# Side-chain changes at the interface between a nanobody and Spo0A

The surface covered by the binder was largely helical, mixing aliphatic and aromatic side chains with scattered charges and ending in a short C-terminal tail. It belonged to a bacterial protein containing the C-terminal domain of the sporulation initiation factor Spo0A. The binder was a 118-residue nanobody, and both chains are numbered sequentially, without an antibody scheme. All structures and effects on binding were computed, not measured.

Target sequence: MLGLKKRDIKRALKYGAKAGGSSYADVRADIESMIDKAMNNTDPEVQANYKRYFGNKRPTPEEYIYTITKKIKF

Starting nanobody: EVQLVESGGGLVQPGRSLTLSCAASGFRVIYYGTGWYRQAPGKQRELVAAIRLERIKYADSVKGRFTISRDNAKNSIYLQMNSLRPEDTALYYCAADGMEGLIPKDYWGQGTQVTVSS

A model of the two together, with the target as the first chain:
């Protein structure tokens, strides 16, 4: 995982949005939409992964990004 | 469908500059680890530069000469290559690493050739 630490996710998202010319509010809204799509996806594999990562709870955008970036190789 | 399309490669003399571009579709680059790899004939593919949110990483061989950047609005990443050397000759790939449907995925472009030669 490229340098992200749990306590710094909010700062990393704010910086990443700004560095790429996006507002933090727009980035958070995009992630909320991604969470909604995952929660409402009827594909059993997607639902199994959702339950594995988040249980029966809805993550915040910051928690979602932290979780999925832990599974990315770089 | 996910696509990464590289452009900007070419034949240049040593000491010159090139800018590589990678246009992404089917995902948002800000939510992925993205970067550039290169492979010269007979060699293993190697990381050149990567960007994830606030973090940037470079191979030692390109530090100070190459700069990676991201444009979230254009959903693109770039590699500015200055002071090019013959050993930078390679096929350059754009790559992305992230999640699709909460399933780990990695994506690769087709590559753009950079040749540095007198």
């Amino acid at each position: 995982m490229l340098g992200l630490k749990k306590r710094d996710i909010k700062r990393a998202l704010k910086y990443g949005a700004k560095a790429g010319g996006s507002s933090y509010a727009d980035v958070r809204a995009d992630i909320e939409s991604m969470i909604d799509k995952a929660m409402n996806n009827t594909d059993p594999e997607v639902q199994a992964n959702y339950k594995r990562y988040f249980g029966n709870k809805r993550p915040t955008p910051e928690e979602y990004i932290y979780t999925i970036t832990k599974k990315i190789k770089f | 469908e996910v696509q990464l399309v590289e452009s900007g490669g070419g034949l240049v003399q040593p000491g010159r500059s090139l800018t590589l571009s990678c246009a992404a579709s089917g995902f948002r680059v800000i939510y992925y680890g993205t970067g550039w790899y290169r492979q010269a004939p007979g060699k293993q593919r190697e990381l050149v530069a990567a960007i994830r949110l606030e973090r940037i990483k470079y191979a030692d061989s390109v530090k100070g000469r190459f700069t990676i950047s991201r444009d979230n609005a254009k959903n693109s990443i770039y590699l500015q290559m200055n002071s090019l050397r013959p050993e930078d000759t390679a096929l350059y790939y754009c790559a992305a690493d992230g999640m699709e449907g909460l399933i780990p995925k990695d994506y690769w472009g087709q590559g753009t050739q950079v040749t540095v030669s007198s």

Each design was made from the running best, initially the starting nanobody, and compared with it.

## Y31A/D97I/M99Y

In CDR1, Y31 lay against target V27, D30, I31 and M34, hydrogen-bonding to D30 and the V27 backbone. In CDR3, D97 met the target's tail (I72, K73 and F74), and M99 touched target Y53, I68 and K71. For Y31A/D97I/M99Y, predicted binding deteriorated. No reliable placement emerged, and loss of the tyrosine ring was only one possible cause.

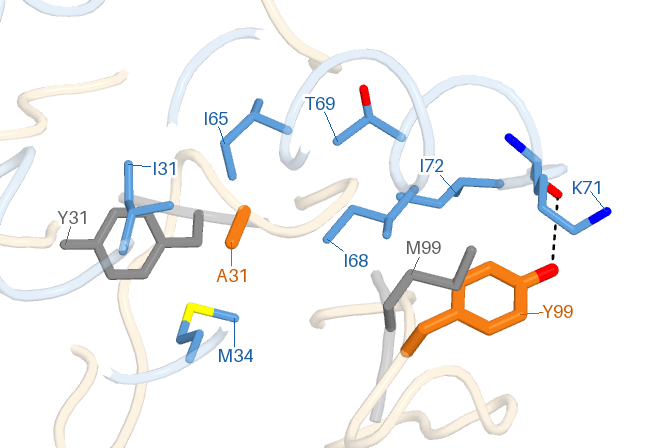
Y31A and M99Y near target I31, M34, I68 and K71, with old side chains gray, new ones orange and target residues blue. In every panel, a dashed line is a polar contact in that particular model; the description keeps to bonds found in a majority of the models.

## G33I/E54D/L102Y

Binder G33 grazed target F74, and E54 touched target A12 and Y15. In CDR3, L102 sat among target A38, N49, Y50, Y53, F54 and Y64. Following G33I/E54D/L102Y, the nanobody was expected to bind less tightly. Its position became uncertain; tyrosine may have crowded the leucine's pocket, although the other changes could have contributed.

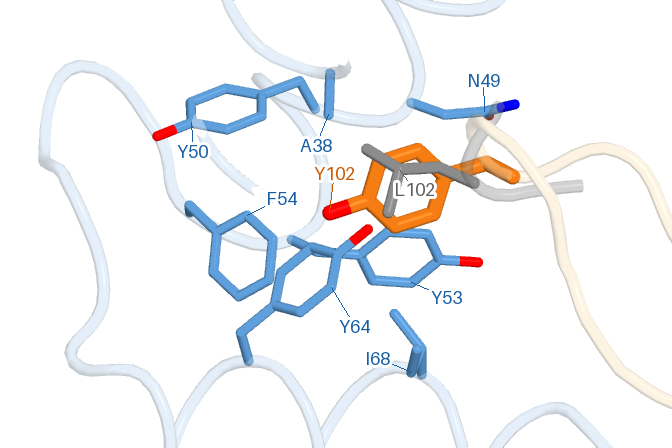
L102Y among target A38, Y50, Y53, F54 and Y64.

## R52F/D97F/P104D

R52 in CDR2 touched target I72, D97 hydrogen-bonded to the backbone of target K73, and P104 in CDR3 had no lasting partner. R52F/D97F/P104D seemed to leave modelled affinity lower. The complex was too uncertain to show which change was responsible.

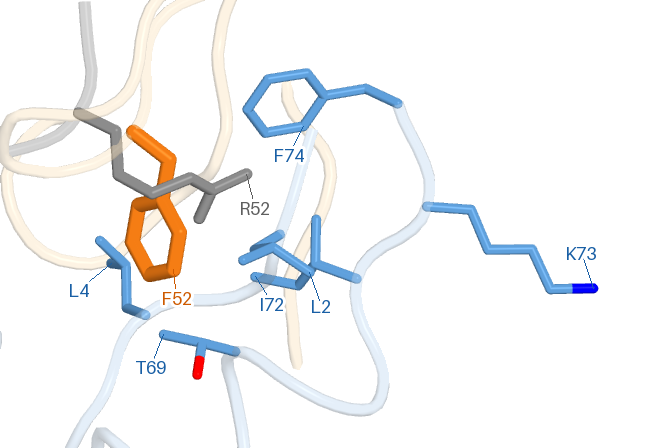
R52F beside target T69, I72, K73 and F74.

## I103P

I103 in CDR3 rested against target E45. For the I103P variant, binding was predicted to weaken. No dependable arrangement was found. Proline restricts the backbone and may have distorted the loop carrying the neighbouring L102.

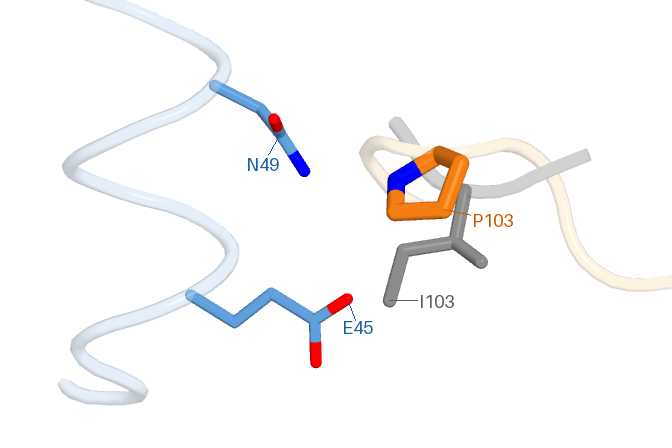
I103P near target E45 and N49.

## Y31D/G35S/D97W

Binder Y31 hydrogen-bonded to target D30, G35 brushed target F74, and D97 lay along the tail. Following Y31D/G35S/D97W, the nanobody was expected to bind far less tightly. It could not be placed with confidence. A carboxylate beside target D30 might have been repelled, and tryptophan might have crowded the tail, but neither effect was isolated.

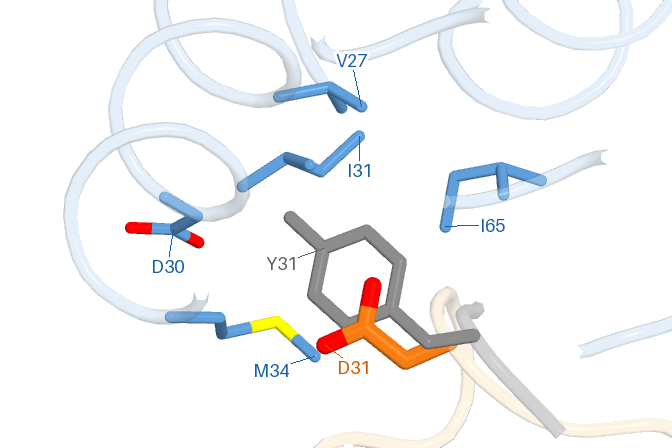
Y31D, laid onto the earlier design's pose, near target V27, D30, I31 and M34.

## D97E

Binder D97 contacted target I72, K73 and F74. D97E appeared to leave predicted affinity about where it was, and was not kept. Glutamate preserved those contacts and the hydrogen bond to the K73 backbone, while binder L53 gained target T69. The site apparently tolerated a longer acid.

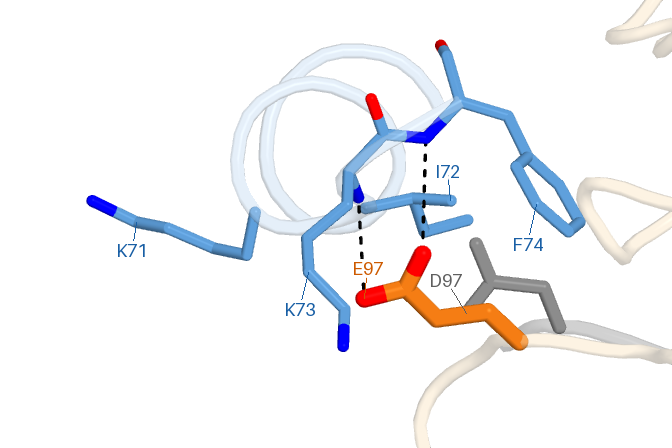
D97E beside target I72, K73 and F74.

## L102T

Binder L102 occupied the pocket lined by target Y50, Y53, F54 and Y64, its backbone hydrogen-bonded to target N49. For L102T, computed binding deteriorated. The model gave no trustworthy placement, plausibly because the shorter, more polar threonine could not fill an aromatic hollow.

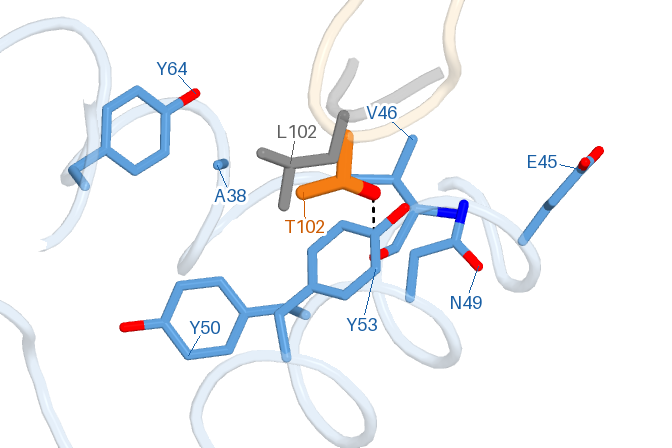
L102T among target N49, Y50, Y53 and Y64.

## I30M

I30 in CDR1 made only glancing contact with target G16, A17 and V27. Following I30M, the nanobody was predicted to bind more tightly, and this design became the running best. Methionine settled against target G16 and V27, while binder L53 gained target T69 and binder A73 gained target G20. An unbranched, flexible chain probably fitted better where glycine left the helix surface open.

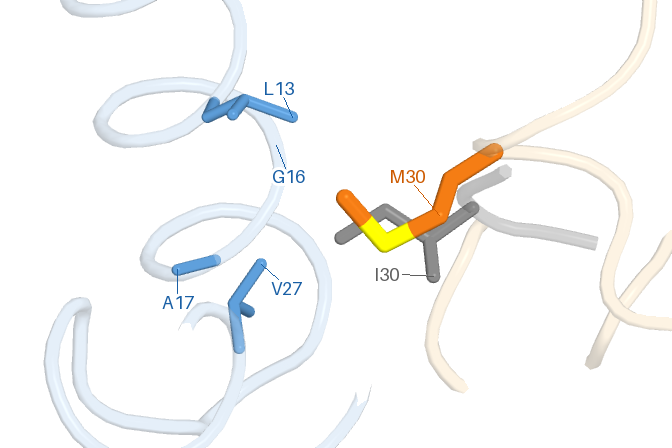
I30M near target L13, G16, A17 and V27.

## D97H

Binder D97 still lay along the tail, hydrogen-bonded to the backbone of target K73. D97H appeared to raise modelled affinity and was carried forward. Histidine retained only target F74, which binder Y37 ceased to touch, so the contacts did not explain the gain. Removing a charge from a partly buried position may have helped.

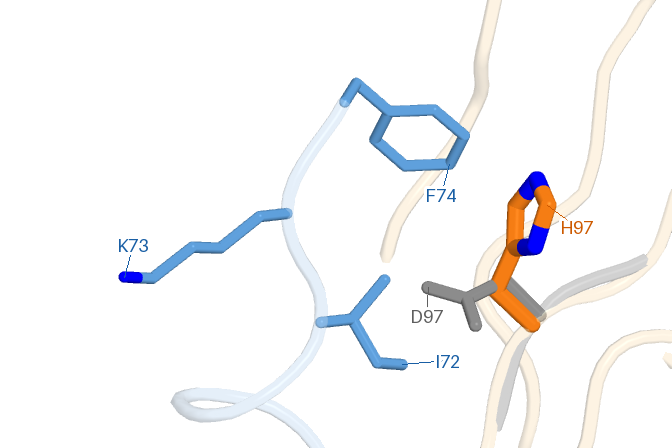
D97H beside target I72, K73 and F74.

## Y31L

Binder Y31 now touched target V27, D30, I31, M34 and I65, with a hydrogen bond to D30. For Y31L, predicted binding was essentially unchanged, and tyrosine stayed. Leucine reached only target I31, and binder M99 lost target Y53. New contacts may have compensated: binder R28 met target V27 and hydrogen-bonded to S22, while binder M30 reached target L13.

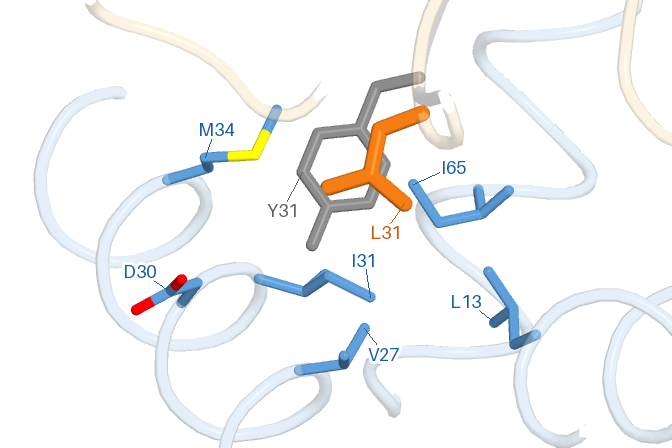
Y31L among target V27, D30, I31, M34 and I65.

## G33L/R52Q/G98I

Binder G33 and G98 both skimmed target I72, and G33 also grazed F74. Binder R52 touched target T69 and I72, hydrogen-bonding to the latter's backbone. Following G33L/R52Q/G98I, tighter binding was expected, and all three changes entered the running best.

L33 lay against target I72, K73 and F74, Q52 hydrogen-bonded to the target's T69 backbone, and I98 remained peripheral. Binder Y31 gained target L13 and binder Y32 gained target I68 and I72, although binder R28 lost a salt bridge to target D30. Filling space beside the tail was a plausible benefit, but no change was tested alone.

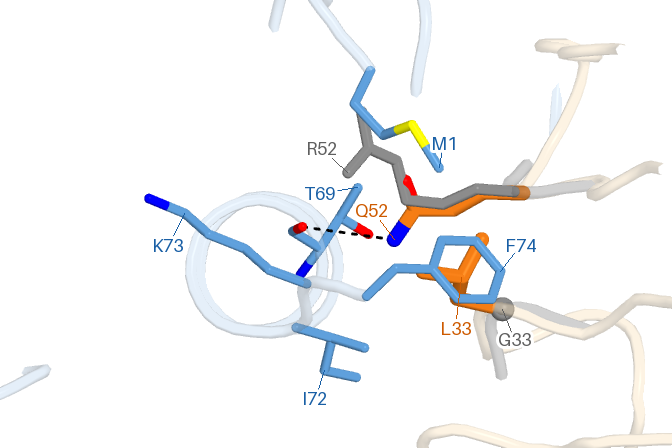
R52Q and G33L near target T69, I72, K73 and F74.

## L33M/I98D/G101L

Binder L33 lay along the tail, while I98 and G101 lightly touched target I72 and V46, respectively. L33M/I98D/G101L seemed to leave computed affinity far lower. M33 lost target K73, binder Y31 lost target I65, and binder Y32 lost target I68 and I72. These losses, perhaps with the cost of an acid near I72, apparently outweighed L101 reaching target K37 and binder Q52 and R55 reaching target F74.

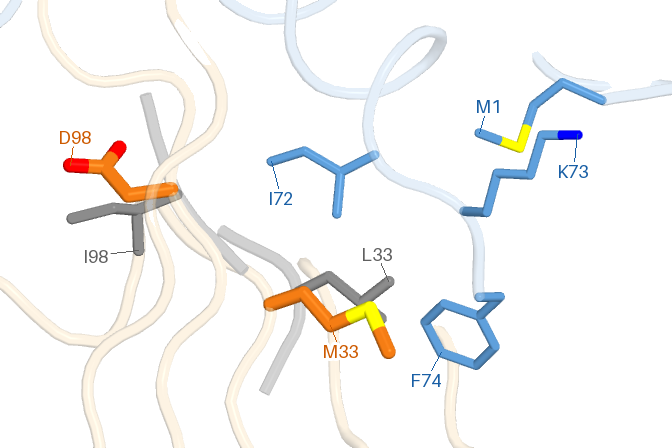
L33M and I98D beside target I72, K73 and F74.

## A50W/Q52H/I103H

Binder A50 touched target F74, Q52 hydrogen-bonded to target T69, and I103 rested on target E45 and V46. For A50W/Q52H/I103H, predicted binding worsened. W50 kept its contact, but H52 lacked the hydrogen bond and H103 merely brushed target N49. Binder L33 lost target K73 and binder L102 lost target F54. New backbone hydrogen bonds from CDR3 to target N49 and Y53 suggested a shifted loop.

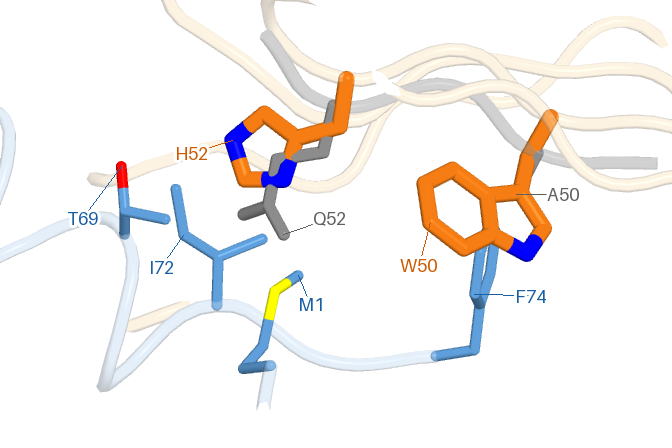
Q52H and A50W near target T69, I72 and F74.

## Y31F/L33Y/I98F

Binder Y31 hydrogen-bonded to target D30 beside a hydrophobic patch, L33 met the tail, and I98 grazed target I72. Following Y31F/L33Y/I98F, much weaker binding was predicted. F31 kept the patch but lost D30, Y33 lost target K73, and F98 stayed marginal. Binder Y32, L47 and L53 lost target I72, F74 and I65, respectively, although binder R28 gained target S22, V27 and D30. The added rings may have been too bulky near the tail.

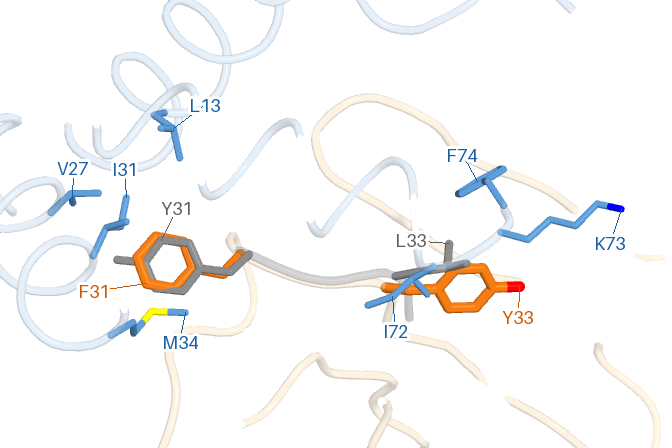
Y31F and L33Y with target V27, I31, M34, I72 and F74.

## R55Y

R55 in CDR2 leaned on target L2 and L4. R55Y appeared to leave modelled affinity much as it was, and was not adopted. Tyrosine found no steady partner, suggesting that contact with the target's N-terminal loop contributed little.

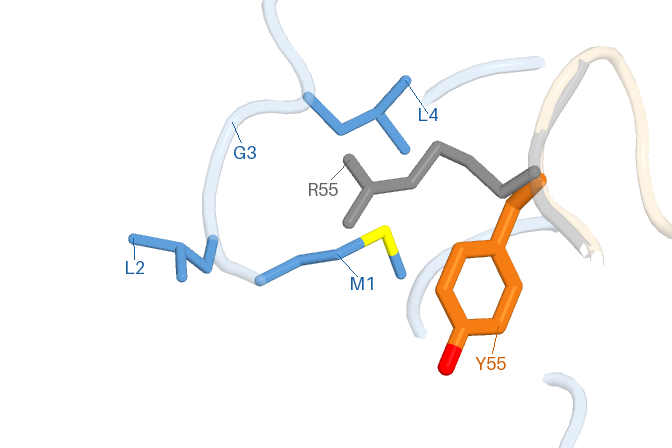
R55Y near target L2, G3 and L4.

## L53I

L53 in CDR2 touched target A12, I65 and T69. For L53I, predicted binding held roughly steady, and leucine was retained. Isoleucine met target L4 and I9 instead, binder M30 gained target L13, and binder Q52 hydrogen-bonded to the target's I72 backbone. The exchange of contacts was apparently about even.

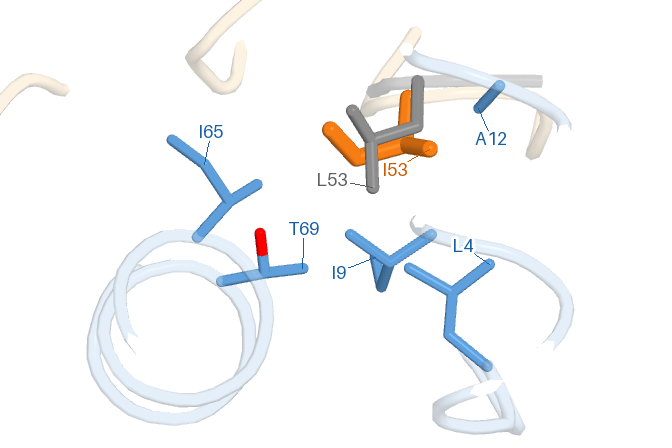
L53I among target L4, I9, A12, I65 and T69.

## M30H

Binder M30 lay against target G16 and V27. Following M30H, the nanobody was expected to bind far less tightly. Histidine touched target L13 and G16 and hydrogen-bonded to the A12 backbone, but lost V27, and binder E54 lost its salt bridge to target R11. A rigid polar ring probably suited this nonpolar surface poorly.

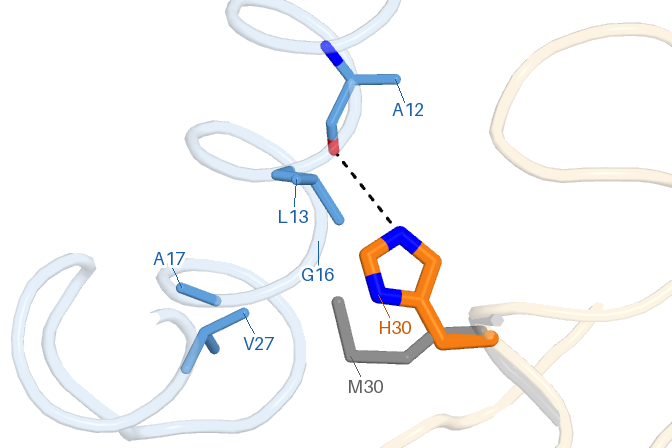
M30H near target A12, L13, G16 and V27.

## R28Q

R28 in CDR1 scarcely reached target D30. R28Q seemed to leave computed affinity about level, and was not kept. Glutamine made no persistent contact, consistent with a position at the rim of the interface.

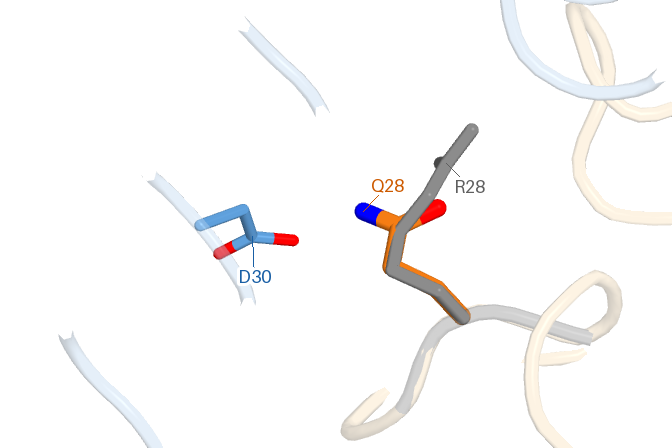
R28Q near target D30.

## Y31L in the presence of G33L/R52Q/G98I

Binder Y31 by now touched target L13 as well as V27, D30, I31, M34 and I65, and still hydrogen-bonded to D30. For Y31L in this background, predicted binding deteriorated. Leucine again reached only target I31. Binder R28 gained target S22 and V27 and a salt bridge to D30, but this time binder M30 did not pick up target L13. The previously neutral change may have become costly because tyrosine now covered more of the target.

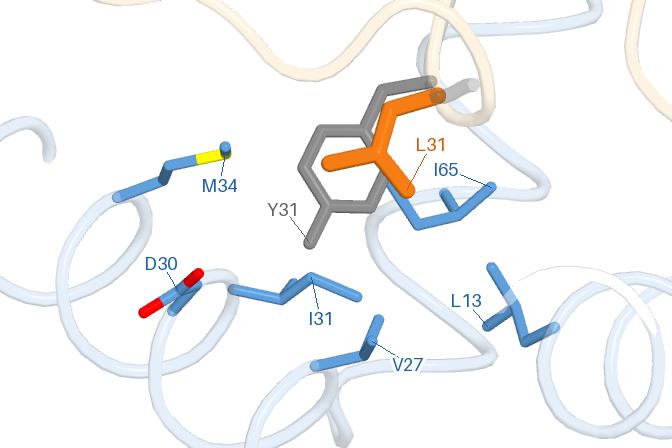
Y31L among target L13, V27, D30, I31, M34 and I65.

## I30M/G33L/R52Q/D97H/G98I and the preferences of the target

The best design overall carried I30M/G33L/R52Q/D97H/G98I. Its predicted binding was far better than that of the starting nanobody, and its interface was modelled with confidence.

Final nanobody: EVQLVESGGGLVQPGRSLTLSCAASGFRVMYYLTGWYRQAPGKQRELVAAIQLERIKYADSVKGRFTISRDNAKNSIYLQMNSLRPEDTALYYCAAHIMEGLIPKDYWGQGTQVTVSS

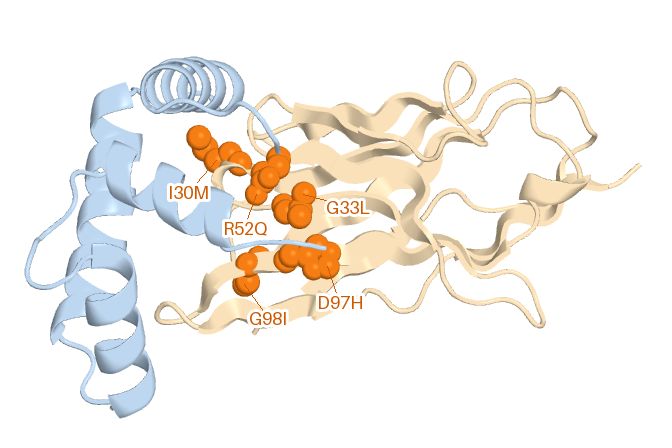
The final complex, with the target pale blue, the binder pale orange and side chains differing from the start as orange spheres.

The predictions favored hydrophobic side chains matched in shape to each part of the site. On the binder, these were a flexible methionine at position 30 against target G16 and V27, a tyrosine at 31 spanning the patch around target I31 while hydrogen-bonding to D30, and a leucine at 102 in the target's aromatic pocket, flanked by binder M99 and I103. Near the target's tail, they favored histidine over aspartate at binder position 97, together with L33, Q52 and I98 as a set. Binder positions 28 and 55 tolerated the changes tried, and 53 accepted either leucine or isoleucine.

The predictions argued against histidine at binder position 30, threonine at 102, proline at 103 and, in the final background, leucine at 31. Less certainly, because the changes came in groups, they also disfavored acids at 31 or 98 and additional large aromatic side chains facing the target's tail.